# An antibody Fv against a Treponema MazG domain

A glutamate on one of the target's helices marks this site, where the starting antibody meets it with both a lysine and a histidine. The target is the NTP pyrophosphohydrolase MazG putative catalytic core domain-containing protein from Treponema, possibly a single domain of it. All structures here, and all verdicts on whether binding strengthens, weakens or holds, are computed rather than measured.

Target sequence: MSETTDWETKKFNELFDDEIRVLTRRRENSKDCSIEDLQGTLDALYILEGNNIDGRSKVHEIALSASIAAYEKFIEDWKNEK

Starting design: VH: QVQLQESGPGLVKPSETLSLTCTVSGFSSSSRDWHWVRQAPGKGLEWLGVIYSDGNTLYNTPFTSRLTISVDTSKNQFSLKLSSVTAADTAVYYCARRDGLSLLHWGQGTLVTVSS VL: EIVLTQSPDFQSVTPKEKVTITCRASQSVYFKLHWYQQKPDQSPKLLIKHVFILQSGIPSRFSGSGSGTDFTLTINSLEAEDAATYYCQQTRSSPLTFGQGTKLEIK

A model of the two together, with the target as the first chain:
């Protein structure tokens, strides 16, 4: 029924939170970390997502989706700090 | 911040061409895509099409023969032309810009009425 | 084309109650499902992207769930200002499509 959805949601949220923590530490520990650098990585993730739609496992699909969402959120929050 | 404003005639006669312009300010990167969405009075949202930064377009199926989206980079504007309009094309027309995978930046919308 | 079907079309709700709105896709959109709120005479406003991620400035009483083909927007304790029409939207494939909308009214 919705058993698969519950697992996917948990995994997405775990990976999203992990990525946010990684990005936070990267920003704190690197003076050279910039919004432009993160946007460059995000743009590469969009390309990766588009190039391999049929070849990914469900776990890899969730991980890629979570990474994209995390980069978007982190960049958005950084821009809004003004 | 990115700001979008639609402009054009509010009244268009049947069989004529509806023509709208979206003016963009507050700058964006070169890798953006620009969308048109409309909403008939009392109805839901309908995606019309997109123009990408490389000039390529993609139109929703019902509009492929009537819709043209174009961009003028020197004026920071993009436009919509919808030919052979009928009363069914009466709607509020929005321009929108994607930020990430979702439509974050929307114009205020402009009502276009198709009537004799 | 991916068809999004929302339920219900209309709901009258008492303040402070929990509201759920569903969106069903005709084929998997994975996590590329977003929710918009539209108040009368206003442009749509992005509430939630990627099924789960609240847009900045959106109250925490809003949440999203689901994956694949079945999605839910939840308002945990309805406020008067939440009276609006809500749309789901998919960005998995072109043409981009919206659900038909769910109108919420107070009382």
């Amino acid at each position: 029924m919705s058993e698969t959805t519950d697992w996917e949601t948990k995994k997405f949220n775990e990976l999203f939170d992990d990525e946010i923590r990684v990005l936070t530490r990267r920003r704190e520990n690197s003076k050279d970390c910039s919004i432009e650098d993160l946007q460059g990585t995000l743009d590469a993730l969009y390309i990766l997502e588009g190039n391999n739609i049929d070849g990914r496992s469900k776990v890899h699909e969730i991980a890629l989706s979570a990474s994209i969402a995390a980069y978007e959120k982190f960049i958005e929050d950084w821009k809004n700090e003004k | 911040q990115v700001q979008l404003q639609e402009s054009g005639p509010g009244l268009v006669k049947p069989s004529e061409t509806l023509s709208l312009t979206c003016t963009v300010s507050g700058f964006s990167s070169s890798s953006r895509d620009w969308h048109w969405v409309r909403q008939a009075p009392g109805k839901g949202l309908e995606w019309l099409g997109v123009i990408y930064s490389d000039g390529n377009t993609l139109y929703n199926t019902p509009f492929t023969s009537r819709l043209t989206i174009s961009v003028d980079t020197s004026k920071n504007q993009f436009s919509l032309k919808l030919s052979s309009v009928t009363a069914a094309d009466t709607a509020v027309y929005y321009c929108a810009r994607r930020d990430g995978l979702s439509l974050l930046h929307w114009g205020q919308g402009t009502l276009v009425t198709v009537s004799s | 084309e991916i068809v999004l079907t929302q339920s219900p079309d209309f709901q009258s709700v008492t303040p402070k109650e929990k509201v759920t709105i569903t969106c069903r896709a005709s084929q998997s959109v994975y996590f590329k499902l977003h929710w918009y709120q539209q108040k009368p005479d206003q442009s749509p406003k992005l509430l939630i992207k990627h099924v789960f991620i609240l847009q900045s400035g959106i109250p925490s009483r809003f949440s999203g769930s689901g994956s694949g083909t079945d999605f839910t927007l939840t308002i945990n304790s309805l406020e008067a200002e939440d009276a609006a029409t809500y749309y789901c939207q998919q960005t998995r494939s072109s043409p981009l499509t919206f659900g038909q909308g769910t109108k919420l009214e107070i009382k």

Numbering is sequential along each chain. H: and L: mark the antibody's heavy and light chains, and residues without a prefix belong to the target.

The glutamate is E72, which forms a salt bridge with L:K49 and a hydrogen bond with L:H50. The light chain supplies most of the starting interface, with L:F31, L:F52 and L:I53 covering a nonpolar surface around F12, F16 and I62, and L:K32 pairing with E49. From the heavy chain, H:L101 rests against Y46. Each step makes a substitution in the baseline, the best design so far, and is compared with it.

## Step 1: L:F52→V

L:F52→V in CDR-L2 is predicted to leave binding about the same, so the baseline stands. Phenylalanine lies against T9 and F12. The smaller valine keeps only F12, while the backbone of L:G66 gains a hydrogen bond to T9. The aromatic ring appears dispensable, and the new bond may offset the lost packing.

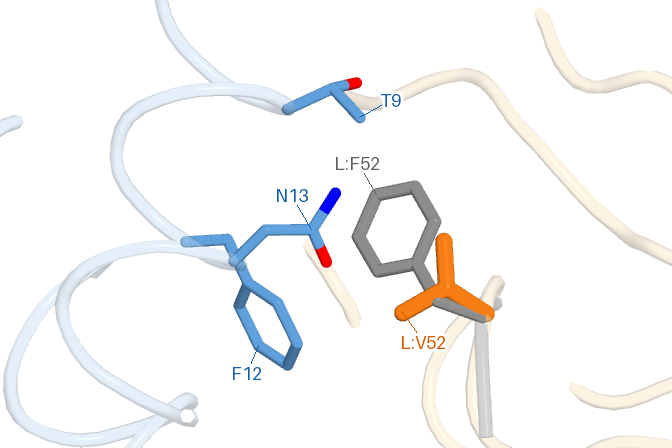
L:F52→V, with the old side chain in gray, the new one in orange and target residues T9, F12 and N13 in blue. The close-ups each come from a single predicted structure, whose polar contacts are dashed; the text goes by what most predictions agree on, which may be fewer bonds.

## Step 2: L:Y30→F

Little change in binding is expected from L:Y30→F in CDR-L1, and tyrosine stays. Tyrosine rests on E61, whereas phenylalanine also reaches K58 and I62. The broader contact brings no evident advantage, and the hydroxyl seems to contribute little.

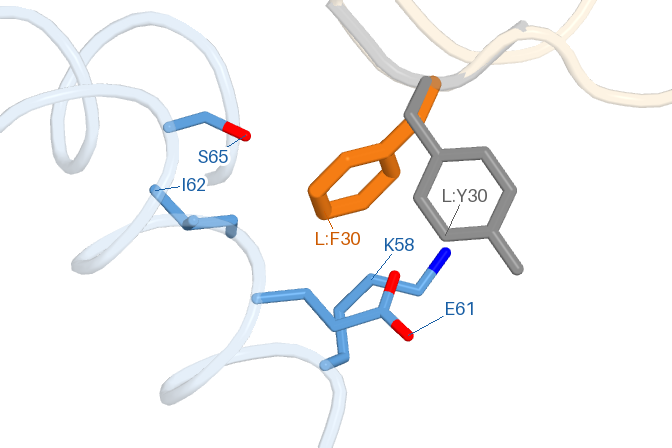
L:Y30→F beside target residues K58, E61, I62 and S65.

## Step 3: L:F31→T

The neighboring CDR-L1 substitution, L:F31→T, is predicted to impair binding and is dropped. Phenylalanine sits among E8, F12, I62 and S65, spanning separate helical stretches of the target. With threonine, the antibody cannot be placed reliably. A short, partly polar side chain probably cannot cover the nonpolar surfaces of F12 and I62 as the ring does.

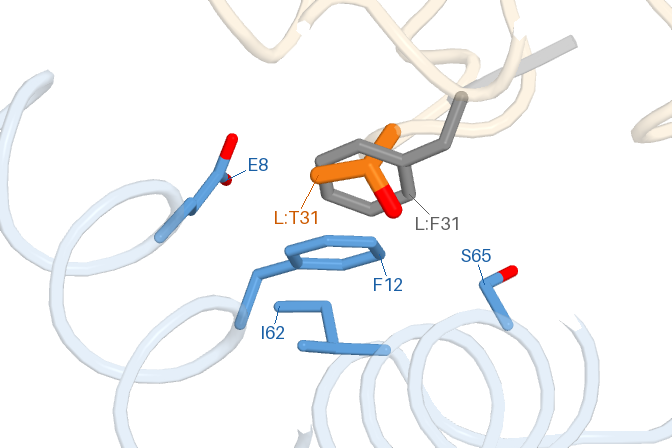
L:F31→T among target residues E8, F12, I62 and S65.

## Step 4: L:K32→N

L:K32→N, also in CDR-L1, is expected to hurt, so the baseline keeps lysine. Its positive tip forms a salt bridge with E49, which the shorter, neutral asparagine cannot reproduce. The variant's position on the target is uncertain, so the lost charge pair is a likely explanation only.

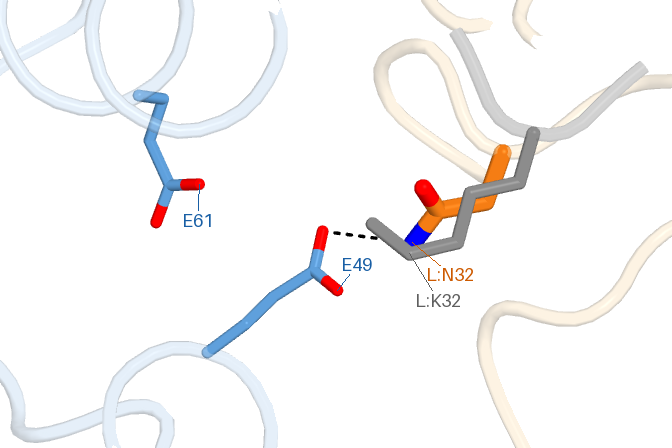
L:K32→N with target residues E49 and E61.

## Step 5: L:P95→R

In CDR-L3, L:P95→R is predicted to improve binding and becomes part of the baseline. Neither proline nor arginine holds a consistent contact with the target, so direct contacts do not explain the gain. Removing proline's backbone constraint might let the loop settle differently, but that is conjecture.

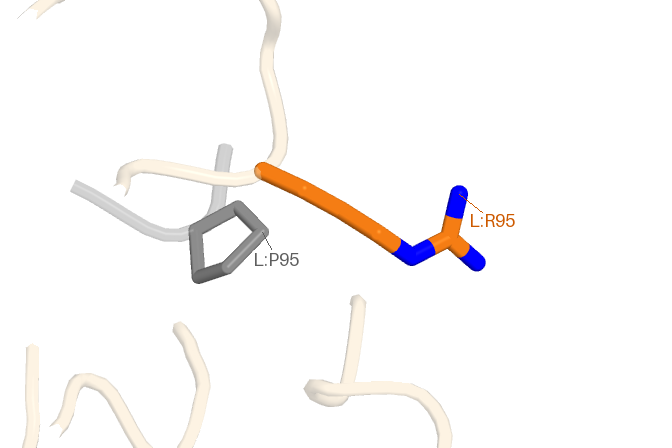
L:P95→R, with no target residue close enough to be drawn.

## Step 6: L:F31→V

L:F31→V is predicted to impair binding severely and is not kept. No dependable bound arrangement emerges once the ring between E8, F12, I62 and S65 is gone. Valine resembles threonine in shape but is wholly nonpolar, which suggests that hydrophobic character alone is not enough at this CDR-L1 position.

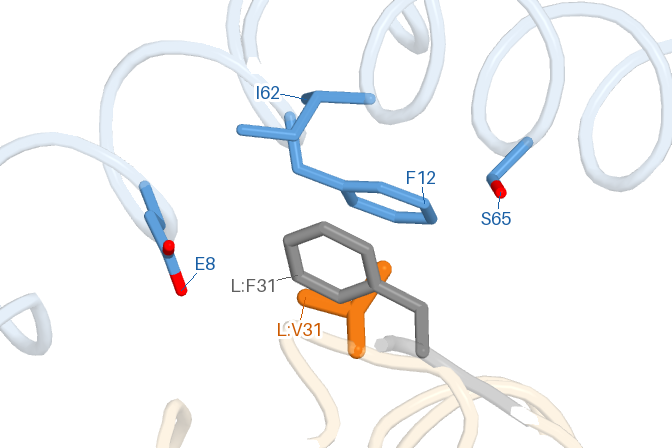
L:F31→V with target residues E8, F12, I62 and S65.

## Step 7: H:S29→E

H:S29→E in CDR-H1 is expected neither to help nor to hurt, leaving the baseline as it is. Neither side chain engages the target steadily, so the added negative charge apparently finds no lasting partner. Elsewhere, L:R92 loses the packing against target I53 that it has in the baseline, at no clear cost.

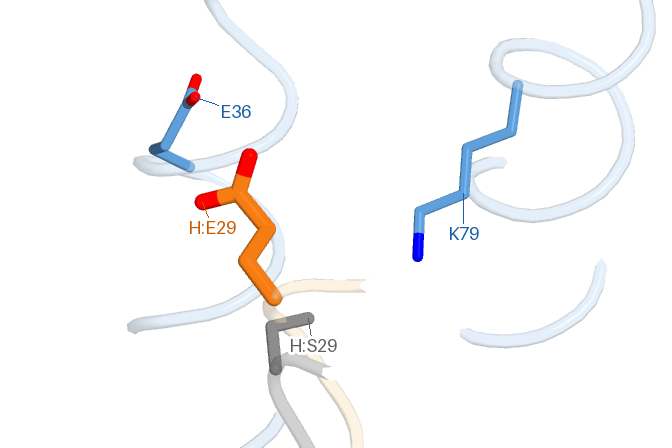
H:S29→E with target residues E36 and K79.

## Step 8: L:H50→N

The CDR-L2 substitution L:H50→N is expected to hurt badly, and histidine stays. Its ring lies against A69 and E72 and forms a hydrogen bond to E72. The asparagine variant has no trustworthy placement. Asparagine can also donate hydrogen bonds, so the ring's reach and packing surface probably matter along with its polarity.

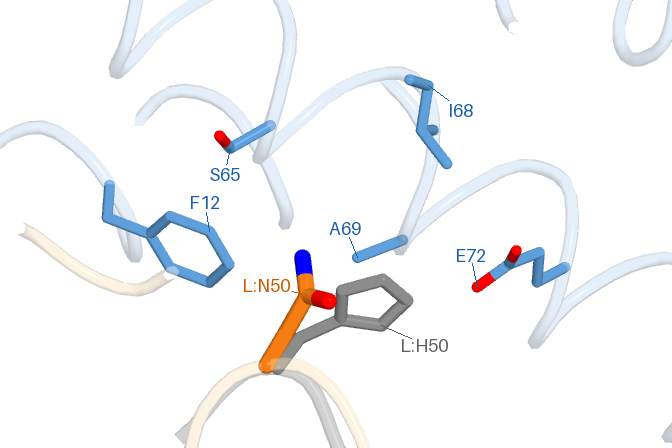
L:H50→N amid target residues F12, S65, I68, A69 and E72.

## Step 9: L:H50→L

At the same position, L:H50→L is predicted to impair binding and is set aside. Leucine keeps the contact with A69 but loses both the packing and the hydrogen bond at E72. Other contacts shift too: L:F31 leaves S65, L:R92 leaves target I53, H:L101 meets I68, and L:K32 comes near the similarly charged R56. Taken with asparagine, this suggests that bulk does part of histidine's job and a polar bond to E72 does the rest.

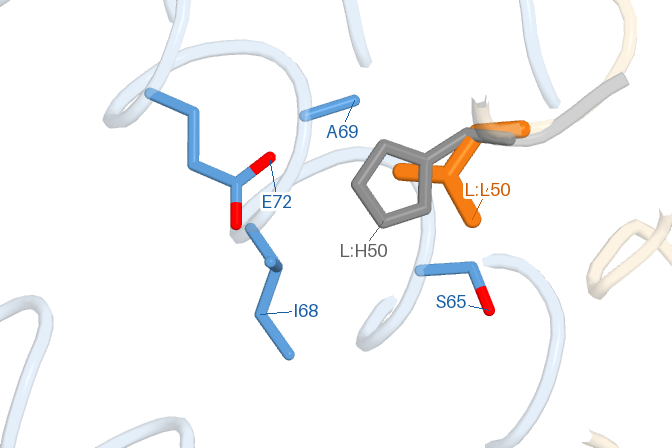
L:H50→L beside target residues S65, I68, A69 and E72.

## Step 10: H:L101→V

With H:L101→V in CDR-H3, predicted binding holds roughly steady, and the baseline is unchanged. Valine rests against Y46 just as leucine does. Leucine's extra length therefore seems to add little here.

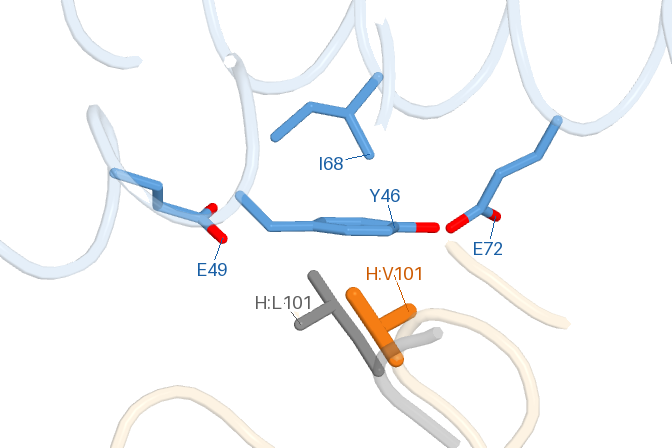
H:L101→V with target residues Y46, E49, I68 and E72.

## Step 11: H:L101→P

H:L101→P is predicted to impair binding sharply and is discarded. Leucine contacts Y46, but the proline variant cannot be positioned with confidence. Since the similarly sized valine is tolerated, the backbone is the likelier cause: proline restricts its angles and removes its amide hydrogen, which may distort CDR-H3.

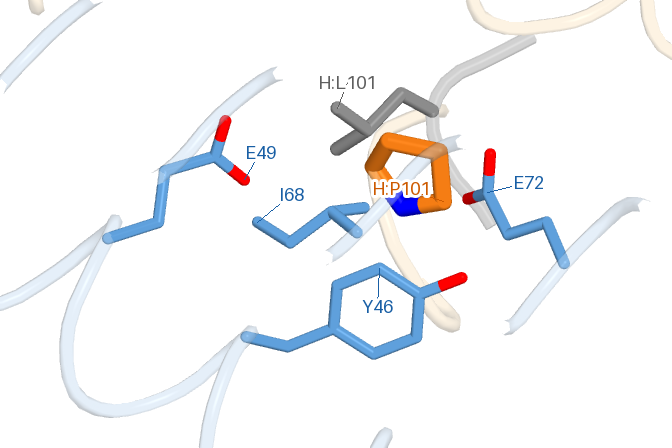
H:L101→P near target residues Y46, E49, I68 and E72.

## Step 12: L:F31→L

Back in CDR-L1, L:F31→L is expected to hurt greatly, so phenylalanine remains. The variant gives no reliable complex to compare with the ring's contacts at E8, F12, I62 and S65. Even a sizeable aliphatic side chain falls short, pointing to a need for the broad, flat shape of the ring.

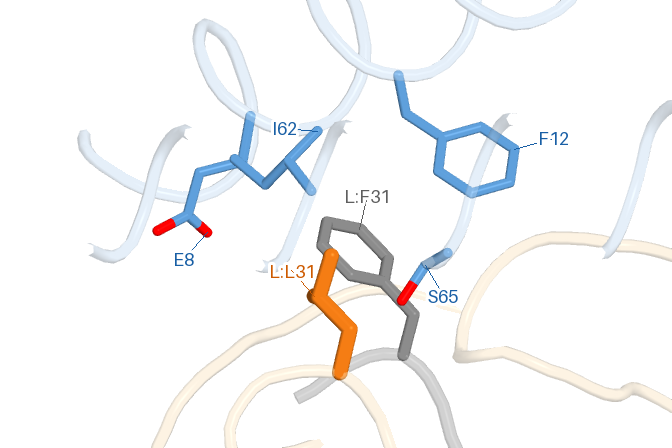
L:F31→L among target residues E8, F12, I62 and S65.

## Step 13: H:G100→W

H:G100→W in CDR-H3 is predicted to impair binding by a wide margin and is not carried forward. Glycine only grazes Y46 and E72, and with tryptophan the binding arrangement is unresolved. There may be no room for so large a side chain, or the loop may need backbone angles that glycine adopts most easily.

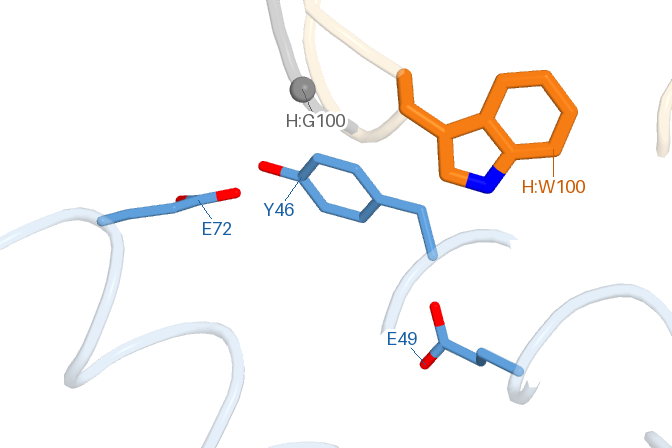
H:G100→W laid onto the earlier design's pose, with target residues Y46, E49 and E72.

## Step 14: L:F31→S

L:F31→S is expected to hurt severely, and the baseline stands. Serine offers almost nothing to replace the ring against E8, F12, I62 and S65, and the antibody's placement is again uncertain. Polar and aliphatic replacements alike fare poorly, suggesting that this phenylalanine anchors CDR-L1 on the target.

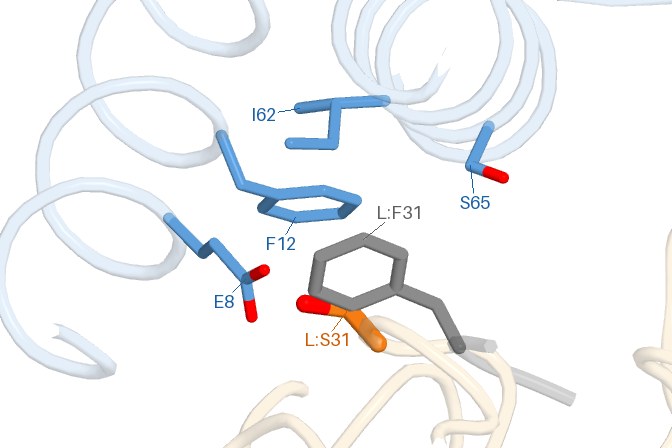
L:F31→S beside target residues E8, F12, I62 and S65.

## Step 15: L:F52→L

L:F52→L in CDR-L2 is predicted to improve binding and joins L:P95→R in the baseline. Leucine keeps phenylalanine's contacts with T9 and F12, where valine reaches only F12. Framework residue L:S67 gains packing against E8, while L:F31 loses S65 and L:K32 moves close to the positive R56. Leucine may be long enough to span this patch yet easier to fit than a rigid ring, although these mixed changes do not single out a cause.

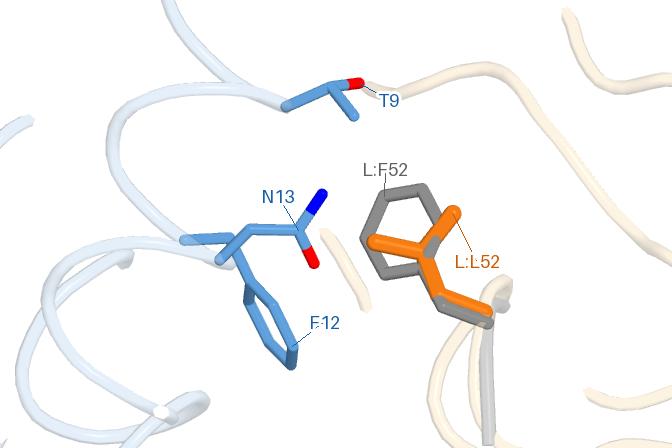
L:F52→L with target residues T9, F12 and N13.

## Step 16: H:L101→S

In CDR-H3, H:L101→S is expected to help and is carried into the baseline. By this stage leucine only brushes Y46, E49 and E72. Serine instead forms a hydrogen bond to E72, and L:K49 gains packing against the same glutamate. A small hydroxyl donor plausibly suits this acidic spot better than a loosely seated leucine or valine, while avoiding proline's backbone restriction.

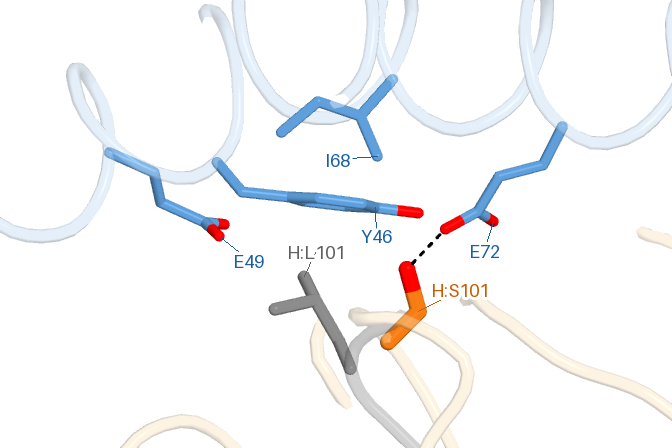
H:L101→S beside target residues Y46, E49, I68 and E72.

## Step 17: L:K32→S

L:K32→S in CDR-L1 is predicted to impair binding heavily, so lysine is retained. In this baseline it lies along E49 and forms salt bridges with E49 and E61, despite the nearby R56. Serine makes only a hydrogen bond to E49, and a new backbone hydrogen bond from H:S101 to E72 does not make up the difference. As with asparagine, the loss of reach and positive charge is the likely cause.

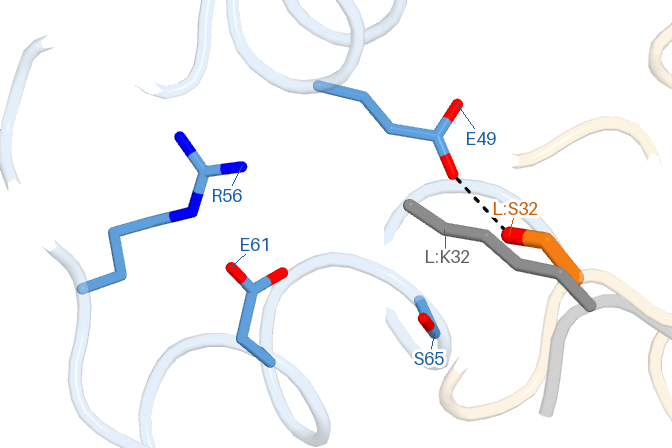
L:K32→S with target residues E49, R56, E61 and S65.

## Step 18: L:L54→Q

No appreciable change in binding is predicted for L:L54→Q in CDR-L2, and the baseline keeps leucine. Both side chains make only glancing contact with K73. The position seems too peripheral for this change in polarity to matter.

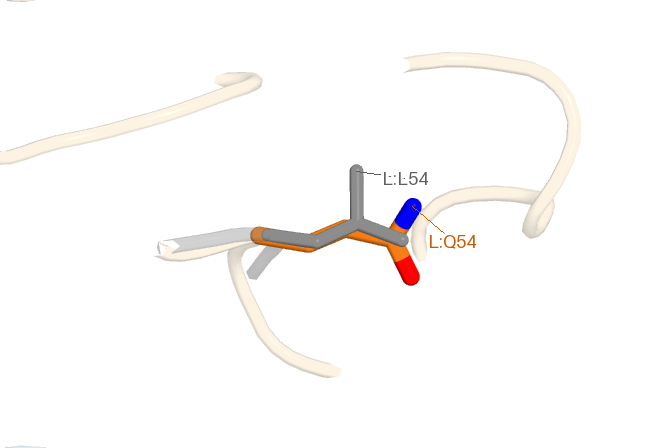
L:L54→Q, with no target residue near enough to be drawn.

## The resulting design

The best design overall is the one from step 16, carrying L:P95→R/L:F52→L/H:L101→S. Together these substitutions are predicted to improve binding greatly over the start, and the interface is modelled with confidence.

Final design: VH: QVQLQESGPGLVKPSETLSLTCTVSGFSSSSRDWHWVRQAPGKGLEWLGVIYSDGNTLYNTPFTSRLTISVDTSKNQFSLKLSSVTAADTAVYYCARRDGSSLLHWGQGTLVTVSS VL: EIVLTQSPDFQSVTPKEKVTITCRASQSVYFKLHWYQQKPDQSPKLLIKHVLILQSGIPSRFSGSGSGTDFTLTINSLEAEDAATYYCQQTRSSRLTFGQGTKLEIK

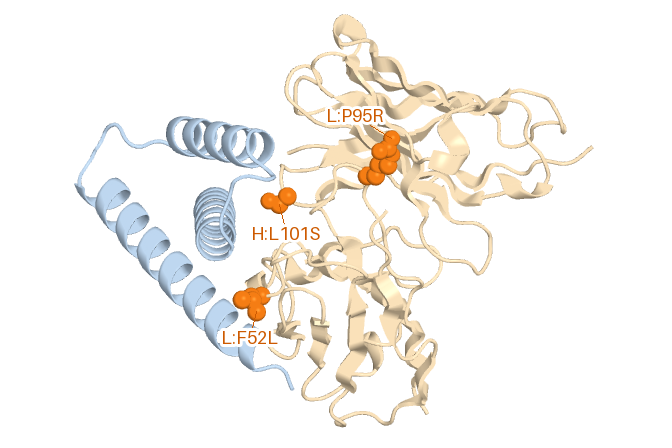
The whole final complex, with the target in pale blue, the binder in pale orange and the side chains that differ from the start as orange spheres.

## What this target wants from a binder

Around E72, the predictions favor hydrogen-bond donors and positive charge: lysine at L:49, histidine at L:50 and serine at H:101. Histidine appears to suit its place because it both bonds to E72 and covers A69. Between E49 and E61 they favor the long, positive L:K32, even with R56 close by.

On the nonpolar surface, the predictions favor phenylalanine at L:31, against F12 and I62, and leucine at L:52, against T9 and F12. The same change from phenylalanine to leucine has opposite effects at these positions, so shape seems to count as well as hydrophobicity. L:I53 covers F12 and F16, L:S67 bonds to E8, and L:R92 pairs with E61, but these, like L:K49, are untested by substitution. Arginine is favored over proline at L:95 without a contact to explain it.

The predictions argue against small or aliphatic residues at L:31, short neutral ones at L:32, asparagine or leucine at L:50, tryptophan at H:100 and proline at H:101. They leave more latitude at L:30, L:54 and H:29, each of which tolerates the substitution tried there.